A binder at this site on the phosphorylated carbohydrates phosphatase from Acidimicrobiaceae faced a mixed surface, where aromatic and aliphatic side chains lay among aspartates, amides and exposed backbone. Covering the greasy parts meant also displacing water from polar groups, which would then need new partners. All structures and binding outcomes described here came from computation, and none was measured.

The target sequence: MVLRAVFFDVDGTMAETEREGHRVAYNAAFKELGYPVSWDVDLYGELLAVMGGKERIRHYWAEHPELKSLDELDVERIHDVKARHFSDLVEKGSIGLRIGVRRLLDELASREVPVSIASTITFEGLDALLRKNLGDNWQDRFQFLGIGDVVPVKKPDPAIYRWLLGQHQVDPLSVVTIEDTRAGLLASVGAGIATLITPSDYSKDQDFSEAACVASSLGDPGQLARWRLASGAEGSGIIDVGFLEKLVSVR

The starting nanobody, numbered sequentially along its chain like the target: QVQLVESGGGLVQAGGSLRLSCAASGLTFSFYTMGWFRQAPGKEREFVAAIIYQGYPNYADSVKGRFTISRDNSKNTQYLQMNSLKPEDTAVYYCAATRGASTTRANRYDYWGQGTQVTVSS

Backbone model:
């Protein structure tokens, strides 16, 4: 197949946003709103098994009946306040793009390969992150933004990737997804898409056996990725457009 | 066939306000990013604002804080509220539509209106 599109996850994939970004922002929101809740690094790592920011809040409260119940307006308020704190962290320059992300996005643009986002991130969080790291016109780099609640069911359900395939009107065999988690992997593979995994801080010990490739990062000159293909072949280098083309050409 | 029809242009004194509207027909509006571009005499067409189908706006630096874009999907209409107008805002304003994300690149917009004149006098 010929490469027709690339789909990117954001959290953990484009940037390490979870441990020192979203987690810290949640704790700031809980403090601001007067909730007696604090998510340390280990607890947040466990909560990441629940996809979606609002879903994670609901899940935590369901497991903690000693806490005062939340209605949906309360959940929305916590999530909105968290989004503002996350934006503040990004504007301070605390969160940059992972190795190779900027380079690959630039290469995809120059090769006129469409790129879209598949993420549960809010637009506010995404805009803050990408405006700081890619400039005010960052949306020019992307064809579709599959973000927030654009689909009713979150990863590992394939809905977000099927939605993007429908928007692009392309065969799933002509697409590569870049993800960092098992839930993202299952969502993408469930849509029939070859998936490249770059494990993040919270995902490095997860099972990635369904991946077309697992790589330490996307790589840059002087900071090469180490990678393994589904065939078992291993190597070191930069994950460039030619590499992604090989992943779809064998399909 | 797709038609985009702008309205609301006119003559206004500096510091004044205008509200532009763009009514769309012949497309499924909820699938489209809607945009505004403008072109002053002797200048290239430039991006003003866009709003993706989920309702998130993007603005050119020159209009941030003064202009507000919005959309009403039930009426297939987008709006540009233009406040604190300056003589430099004088241009023909074009409505545009694309199926993609918000973009500043005119060549990524598939459909265009005929334009409406906005003139800001000193």
């Amino acid at each position: 197949m010929v490469l027709r599109a690339v789909f990117f996850d954001v959290d953990g994939t484009m940037a390490e946003t979870e441990r020192e970004g979203h987690r810290v922002a949640y704790n700031a929101a809980f403090k601001e709103l007067g909730y007696p809740v604090s998510w340390d690094v280990d607890l947040y790592g466990e909560l990441l098994a629940v996809m979606g920011g609002k879903e994670r809040i609901r899940h935590y409260w369901a497991e903690h009946p000693e806490l005062k119940s939340l209605d949906e307006l309360d959940v929305e308020r916590i999530h909105d306040v968290k989004a503002r704190h996350f934006s503040d962290l990004v504007e301070k320059g605390s969160i940059g793009l992972r190795i190779g992300v900027r380079r690959l996005l630039d290469e995809l643009a120059s090769r006129e390969v469409p790129v879209s986002i598949a993420s549960t991130i809010t637009f506010e969080g995404l805009d803050a992150l990408l405006r700081k790291n890619l400039g005010d016109n960052w949306q020019d780099r992307f064809q579709f933004l599959g973000i927030g609640d654009v689909v009713p069911v979150k990863k590992p359900d394939p809905a977000i990737y099927r939605w993007l395939l429908g928007q692009h009107q392309v065969d799933p065999l002509s697409v590569v997804t870049i993800e960092d988690t098992r839930a993202g992997l299952l969502a993408s593979v469930g849509a029939g898409i070859a998936t490249l995994i770059t494990p993040s801080d919270y995902s490095k010990d997860q099972d990635f056996s369904e991946a077309a490739c697992v790589a330490s990062s996307l790589g840059d000159p002087g900071q090469l990725a180490r990678w393994r293909l589904a065939s078992g072949a291993e190597g070191s280098g930069i994950i460039d457009v030619g590499f992604l083309e090989k992943l779809v050409s064998v399909r | 066939q797709v038609q985009l029809v702008e309205s609301g242009g006119g003559l206004v004194q500096a510091g004044g306000s205008l509200r532009l509207s763009c009514a769309a027909s012949g497309l499924t509006f909820s699938f489209y990013t809607m945009g505004w571009f403008r072109q002053a005499p002797g200048k290239e067409r430039e991006f003003v604002a866009a709003i993706i189908y989920q309702g998130y706006p993007n603005y050119a630096d020159s209009v941030k804080g003064r202009f507000t874009i919005s959309r009403d999907n039930s009426k297939n209409t987008q709006y540009l509220q233009m406040n604190s107008l300056k003589p430099e805002d004088t241009a023909v304003y074009y409505c545009a539509a694309t199926r993609g994300a918000s973009t500043t690149r005119a060549n990524r917009y598939d459909y265009w209106g005929q334009g409406t004149q906005v003139t800001v006098s000193s």

In the starting model, the nanobody's CDR2 lay against the target's Phe123, Leu145 and Trp163, while CDR3 hydrogen-bonded along the target's stretch from Gln139 to Gln143. Each mutant was made from the baseline, the best design up to then, and compared with it. All changes were in the binder.

The first mutant had arginine in place of Tyr56, which rested on the target's Phe123, and glutamate in place of Thr103, which hydrogen-bonded to the target's Asp140. It ranked far worse, with no reliable binding pose. Losing an aromatic contact and setting one carboxylate beside another could each have contributed.

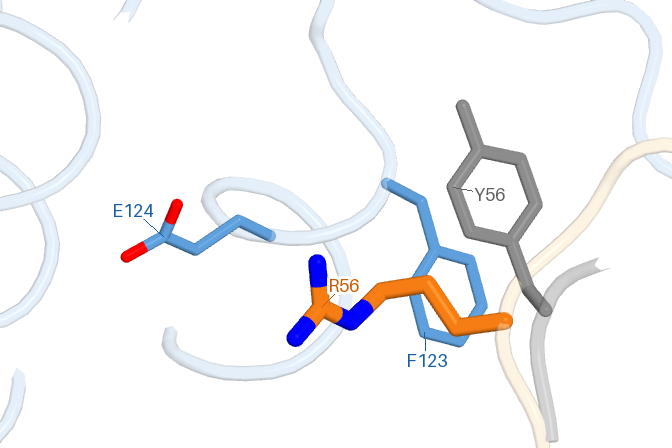
Arginine in place of Tyr56, overlaid on the baseline pose near the target's Phe123 and Glu124, with the old side chain gray, the new one orange and target residues blue. Dashes in these pictures mark polar contacts in a single prediction; a bond that most other predictions lack is treated as absent in the text.

Next came leucine in place of Ala101, whose backbone paired with that of the target's Gln143, and tyrosine in place of Thr103, the partner of the target's Asp140. The pair was predicted to destabilize the complex severely. The model could not settle on a pose, perhaps because the larger side chains crowded a close backbone approach.

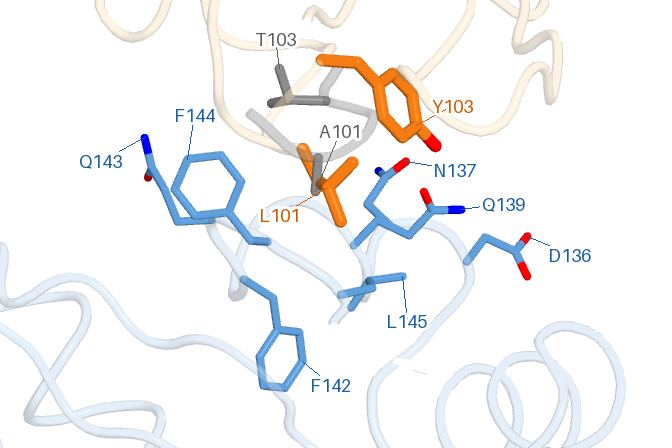
Leucine in place of Ala101 and tyrosine in place of Thr103, with the target's Gln139 and Phe142 to Leu145.

Glycine in place of Tyr56, the ring against the target's Phe123, was combined with phenylalanine in place of Ala101, at the backbone link to the target's Gln143. This mutant ranked much worse and had no dependable placement. It may have left a gap under CDR2 while overfilling the space under CDR3.

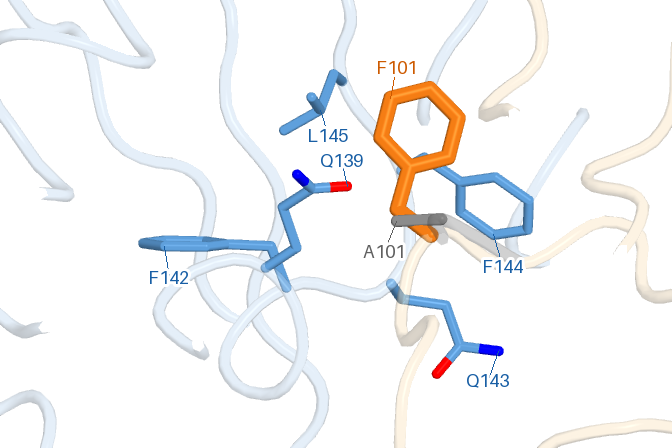
Phenylalanine in place of Ala101, beside the target's Gln139 and Phe142 to Leu145.

Another mutant carried tyrosine in place of Ala101, opposite the target's Gln143, and aspartate in place of Thr104, which bonded to the target's Asp140 through both backbone and side chain. A large predicted destabilization followed, and the pose became uncertain. Ring bulk and repulsion between aspartates were both plausible causes.

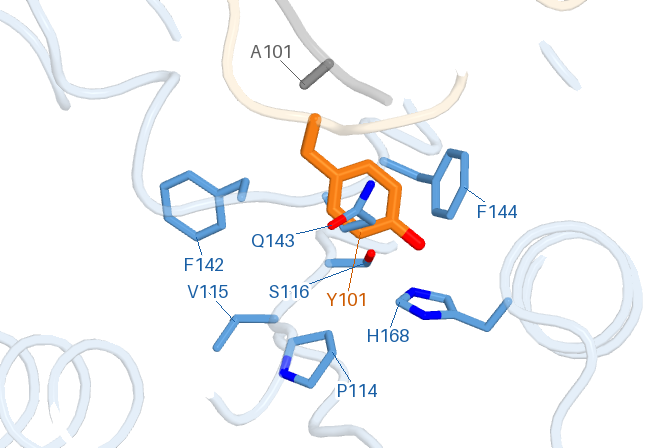
Tyrosine in place of Ala101, overlaid on the baseline pose near the target's Pro114 to Ser116 and Phe142 to Phe144.

Valine in place of Ala101, again at the link to the target's Gln143, came with leucine in place of Arg105, which lay against the target's Asp140. The mutant ranked better and became the baseline. Val101 kept the backbone pairing, added a backbone hydrogen bond to the target's Gln139, and nestled against its Phe142, Phe144 and Leu145. Leu105 still leaned on Asp140. Nearby bonds shifted: the binder's Ser102 traded Gln139 for Asp140, Thr103 now held Asp140 through its backbone, and Arg108 let go of Phe142. Valine probably filled a small hydrophobic hollow, although its effect could not be separated from that of Leu105.

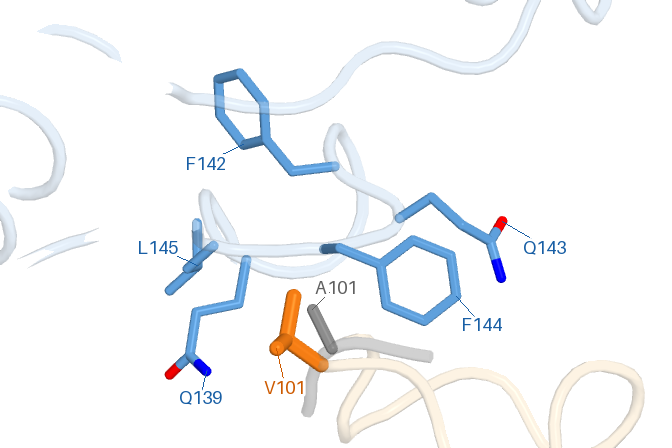
Valine in place of Ala101, with the target's Gln139 and Phe142 to Leu145.

Methionine in place of Gly100, which grazed the target's Gln143 and Phe144, was tried with tyrosine in place of Arg108, a donor to the backbone of the target's Asp140. The result ranked far worse, without a trustworthy pose. Methionine may have lacked room, and tyrosine may have missed the carbonyl that arginine reached.

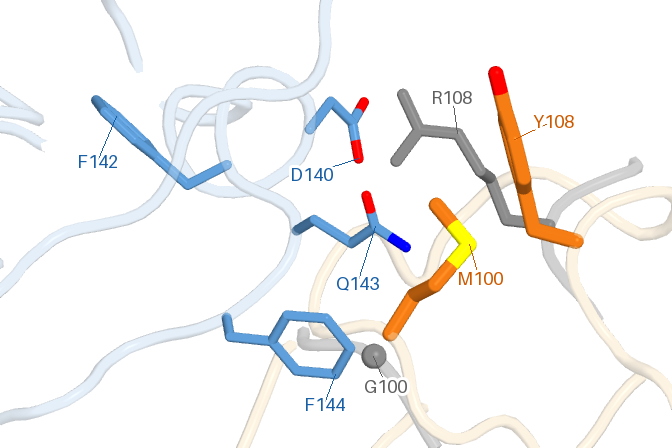
Methionine in place of Gly100 and tyrosine in place of Arg108, near the target's Asp140 and Phe142 to Phe144.

Then came valine in place of Tyr53, by now only brushing the target's Leu145 and Trp163, and isoleucine in place of Val101, which sat against the target's Phe142, Phe144 and Leu145. These changes were predicted to destabilize the complex. Val53 made no lasting contact. Ile101 kept the backbone bonds and touched Gln139, Phe142 and Leu145, but no longer Phe144. Either the missing ring or the altered fit could have been responsible.

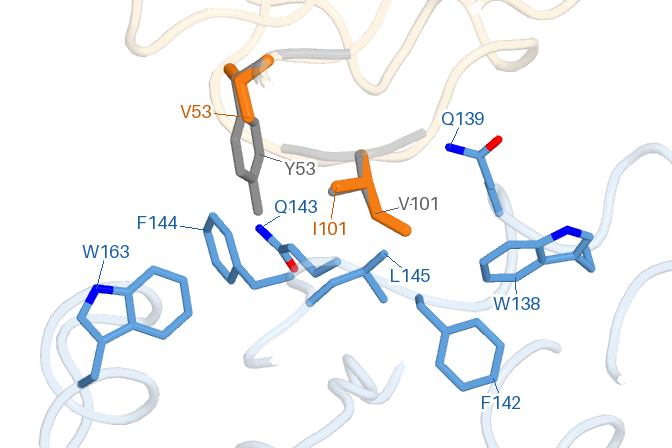
Valine in place of Tyr53 and isoleucine in place of Val101, with the target's Gln139, Phe142 to Leu145 and Trp163.

The following mutant had leucine in place of Val101, in the same hydrophobic hollow, and arginine in place of Leu105, against the target's Asp140. It ranked much worse and could not be placed with confidence. With Arg105 restored, it differed from the starting design only by Leu101, which pointed to leucine as the cause of the lost pose. Its branch, one carbon farther out than valine's, probably fitted the hollow poorly.

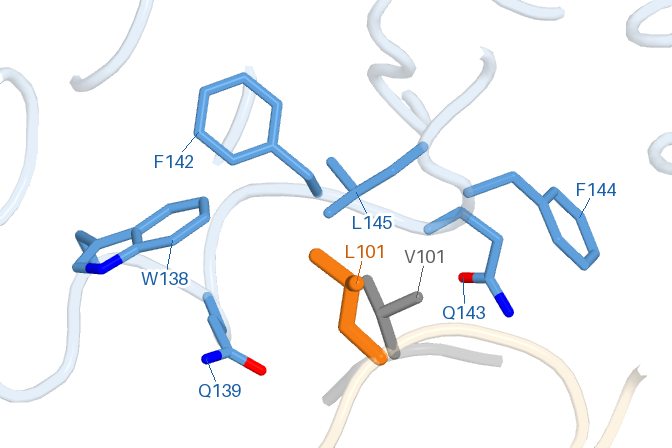
Leucine in place of Val101, among the target's Trp138, Gln139 and Phe142 to Leu145.

Lysine in place of Thr103 and tyrosine in place of Leu105 altered the backbone bond donor region and the packing contact at the target's Asp140. The predicted destabilization was large, though a pose survived. Lys103 bonded to the backbone of the target's Asp140 and Phe142, while Tyr105 hardly reached Asp140. The binder's Val101 shifted its packing toward Gln139 and Gln143, losing Phe142 and its bond to Gln139, and Ser102 lost its bond to Asp140. The new bonds apparently did not repay the disturbance to the loop.

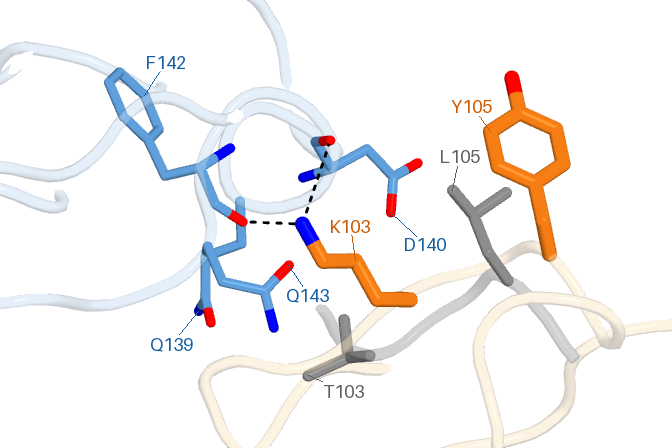
Lysine in place of Thr103 and tyrosine in place of Leu105, with the target's Gln139, Asp140, Phe142 and Gln143.

Serine in place of Arg99, which hydrogen-bonded to the target's Gln167, was paired with arginine in place of Thr103, beside the target's Asp140. This ranked far worse, and no clear pose emerged. Serine was probably too short to reach Gln167, and arginine may have been too large for its position despite the acid nearby.

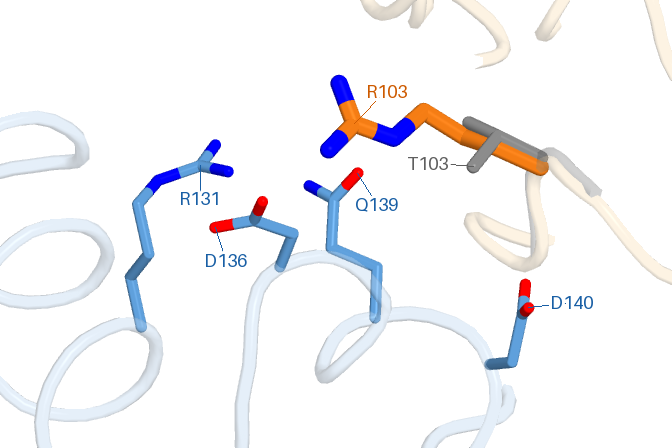
Arginine in place of Thr103, near the target's Arg131, Asp136, Gln139 and Asp140.

A further mutant put tyrosine in place of Arg99 and glutamine in place of Arg108, the donors to the target's Gln167 and Asp140 backbone respectively. It was predicted to destabilize the complex greatly, leaving the placement unresolved. Both replacements could hydrogen-bond, but presumably lacked arginine's flexible reach or its charge.

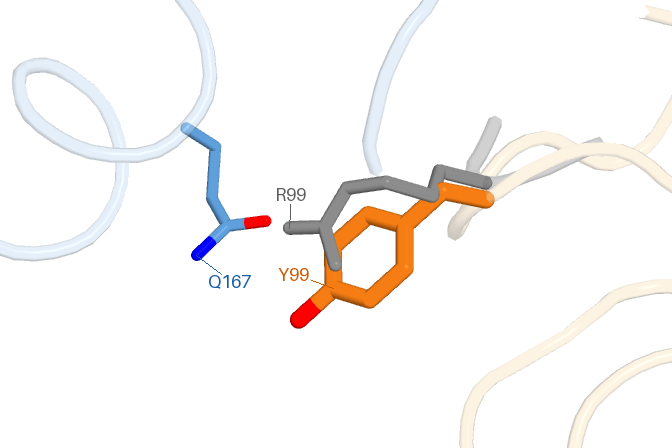
Tyrosine in place of Arg99, overlaid on the baseline pose beside the target's Gln167.

Phenylalanine in place of Val101, against the target's Phe142, Phe144 and Leu145, accompanied proline in place of Arg108, bonded to the target's Asp140 backbone. The ranking was far worse, with no credible pose. The ring likely overfilled the hollow, and proline both removed a donor and could have reshaped CDR3.

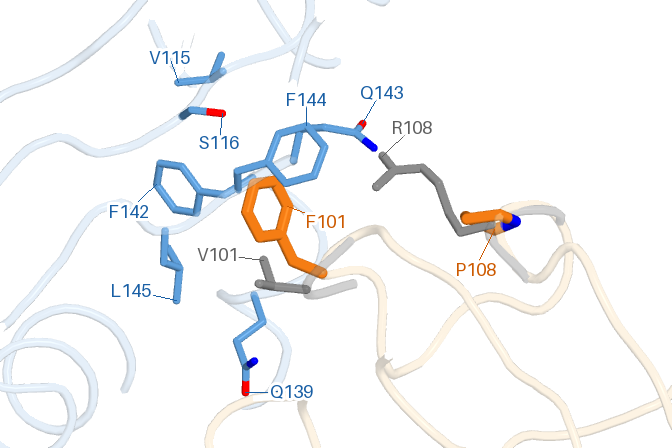
Phenylalanine in place of Val101 and proline in place of Arg108, overlaid on the baseline pose near the target's Val115, Ser116, Gln139 and Phe142 to Leu145.

Phenylalanine in place of Tyr53, lightly touching the target's Leu145 and Trp163, went with aspartate in place of Thr103, whose backbone bonded to the target's Asp140. Here the complex was predicted to be strongly destabilized, and its geometry was uncertain. An acid next to Asp140 was a likely liability, though the lost tyrosine hydroxyl may also have mattered.

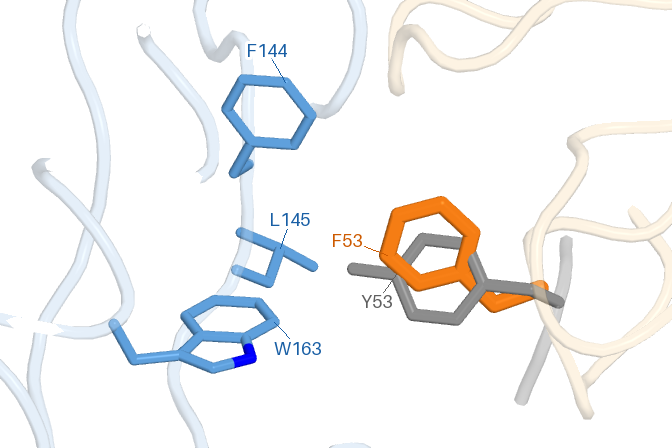
Phenylalanine in place of Tyr53, overlaid on the baseline pose with the target's Phe144, Leu145 and Trp163.

Lysine in place of Asn58, which skimmed the target's Arg131, Asp136 and Gln139, was combined with serine in place of Gly100, in faint contact with the target's Gln143 and Phe144. The pair was predicted to stabilize the complex and was carried into the baseline. Lys58 hydrogen-bonded to the target's Asp136 backbone and to Asn137, also lying along the latter, while Ser100 rested on Gln143. Lysine's length probably bridged a gap and serine seemed to fill a narrow space, but neither was tested alone.

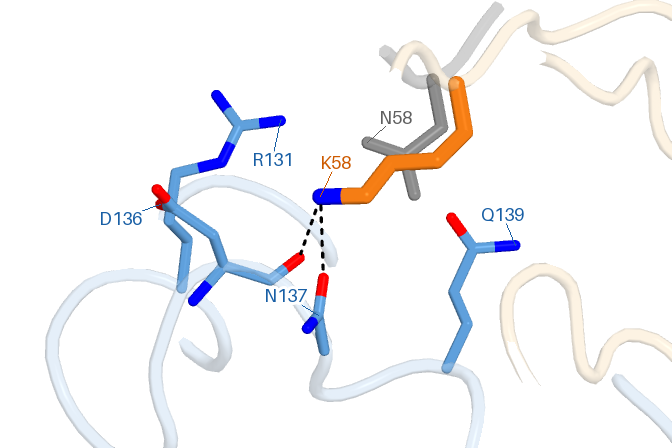
Lysine in place of Asn58, with the target's Arg131, Asp136, Asn137 and Gln139.

Threonine in place of Ser100, on the target's Gln143, came with phenylalanine in place of Leu105, on the target's Asp140. This mutant ranked worse. Both new side chains kept the same partners, so the contacts did not explain the decline.

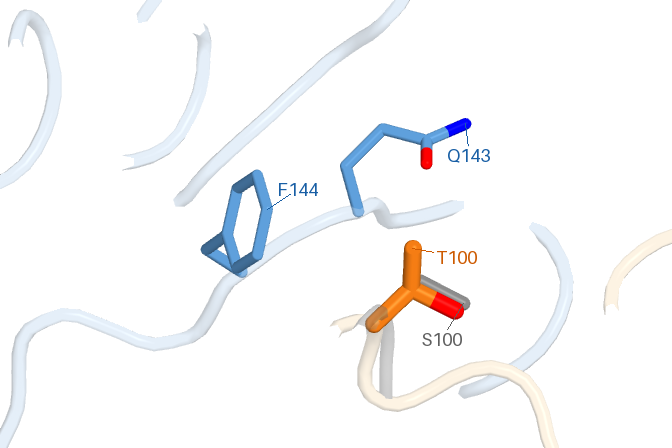
Threonine in place of Ser100, beside the target's Gln143 and Phe144.

The best design therefore carried Lys58, Ser100, Val101 and Leu105. It ranked far better than the start, although its predicted interface was only moderately certain.

Its sequence: QVQLVESGGGLVQAGGSLRLSCAASGLTFSFYTMGWFRQAPGKEREFVAAIIYQGYPKYADSVKGRFTISRDNSKNTQYLQMNSLKPEDTAVYYCAATRSVSTTLANRYDYWGQGTQVTVSS

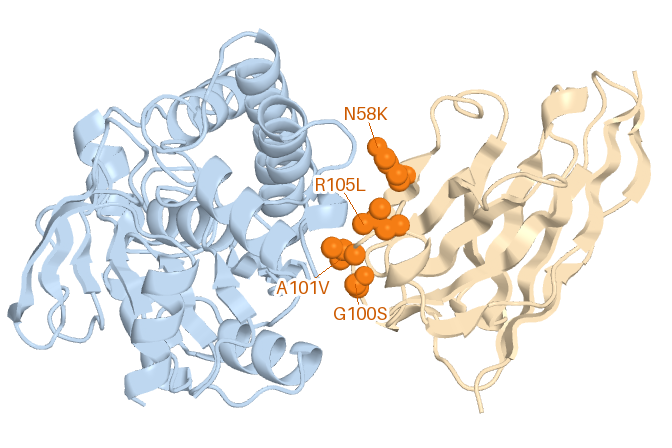
The whole final complex, with the target pale blue, the binder pale orange and side chains that differ from the start as orange spheres.

The predictions favored a binder whose CDR3 lay close along the target's Gln139 to Leu145. At binder position 101 they favored compact, hydrophobic valine, with backbone bonds to the target's Gln139 and Gln143, and small serine beside it at 100. The binder's Ser102, Thr103 and Thr104 gathered around the target's Asp140, with Leu105 resting against it, while Arg99 and Arg108 reached the target's Gln167 and Asp140 backbone. In CDR2, the favored design set Ile52 and Tyr56 on the target's Phe123 and Tyr53 on Trp163, bonded Tyr53 and Gln54 to the Leu145 backbone, and extended Lys58 to Asp136 and Asn137.

The predictions disfavored leucine or rings at binder position 101, acids near the target's Asp140, charged or bulky replacements for Thr103, rings at 105, and loss of Tyr53, Tyr56, Arg99 or Arg108. Because changes came in pairs, most of these cautions rested on combinations, and the case against Leu101 was the most direct.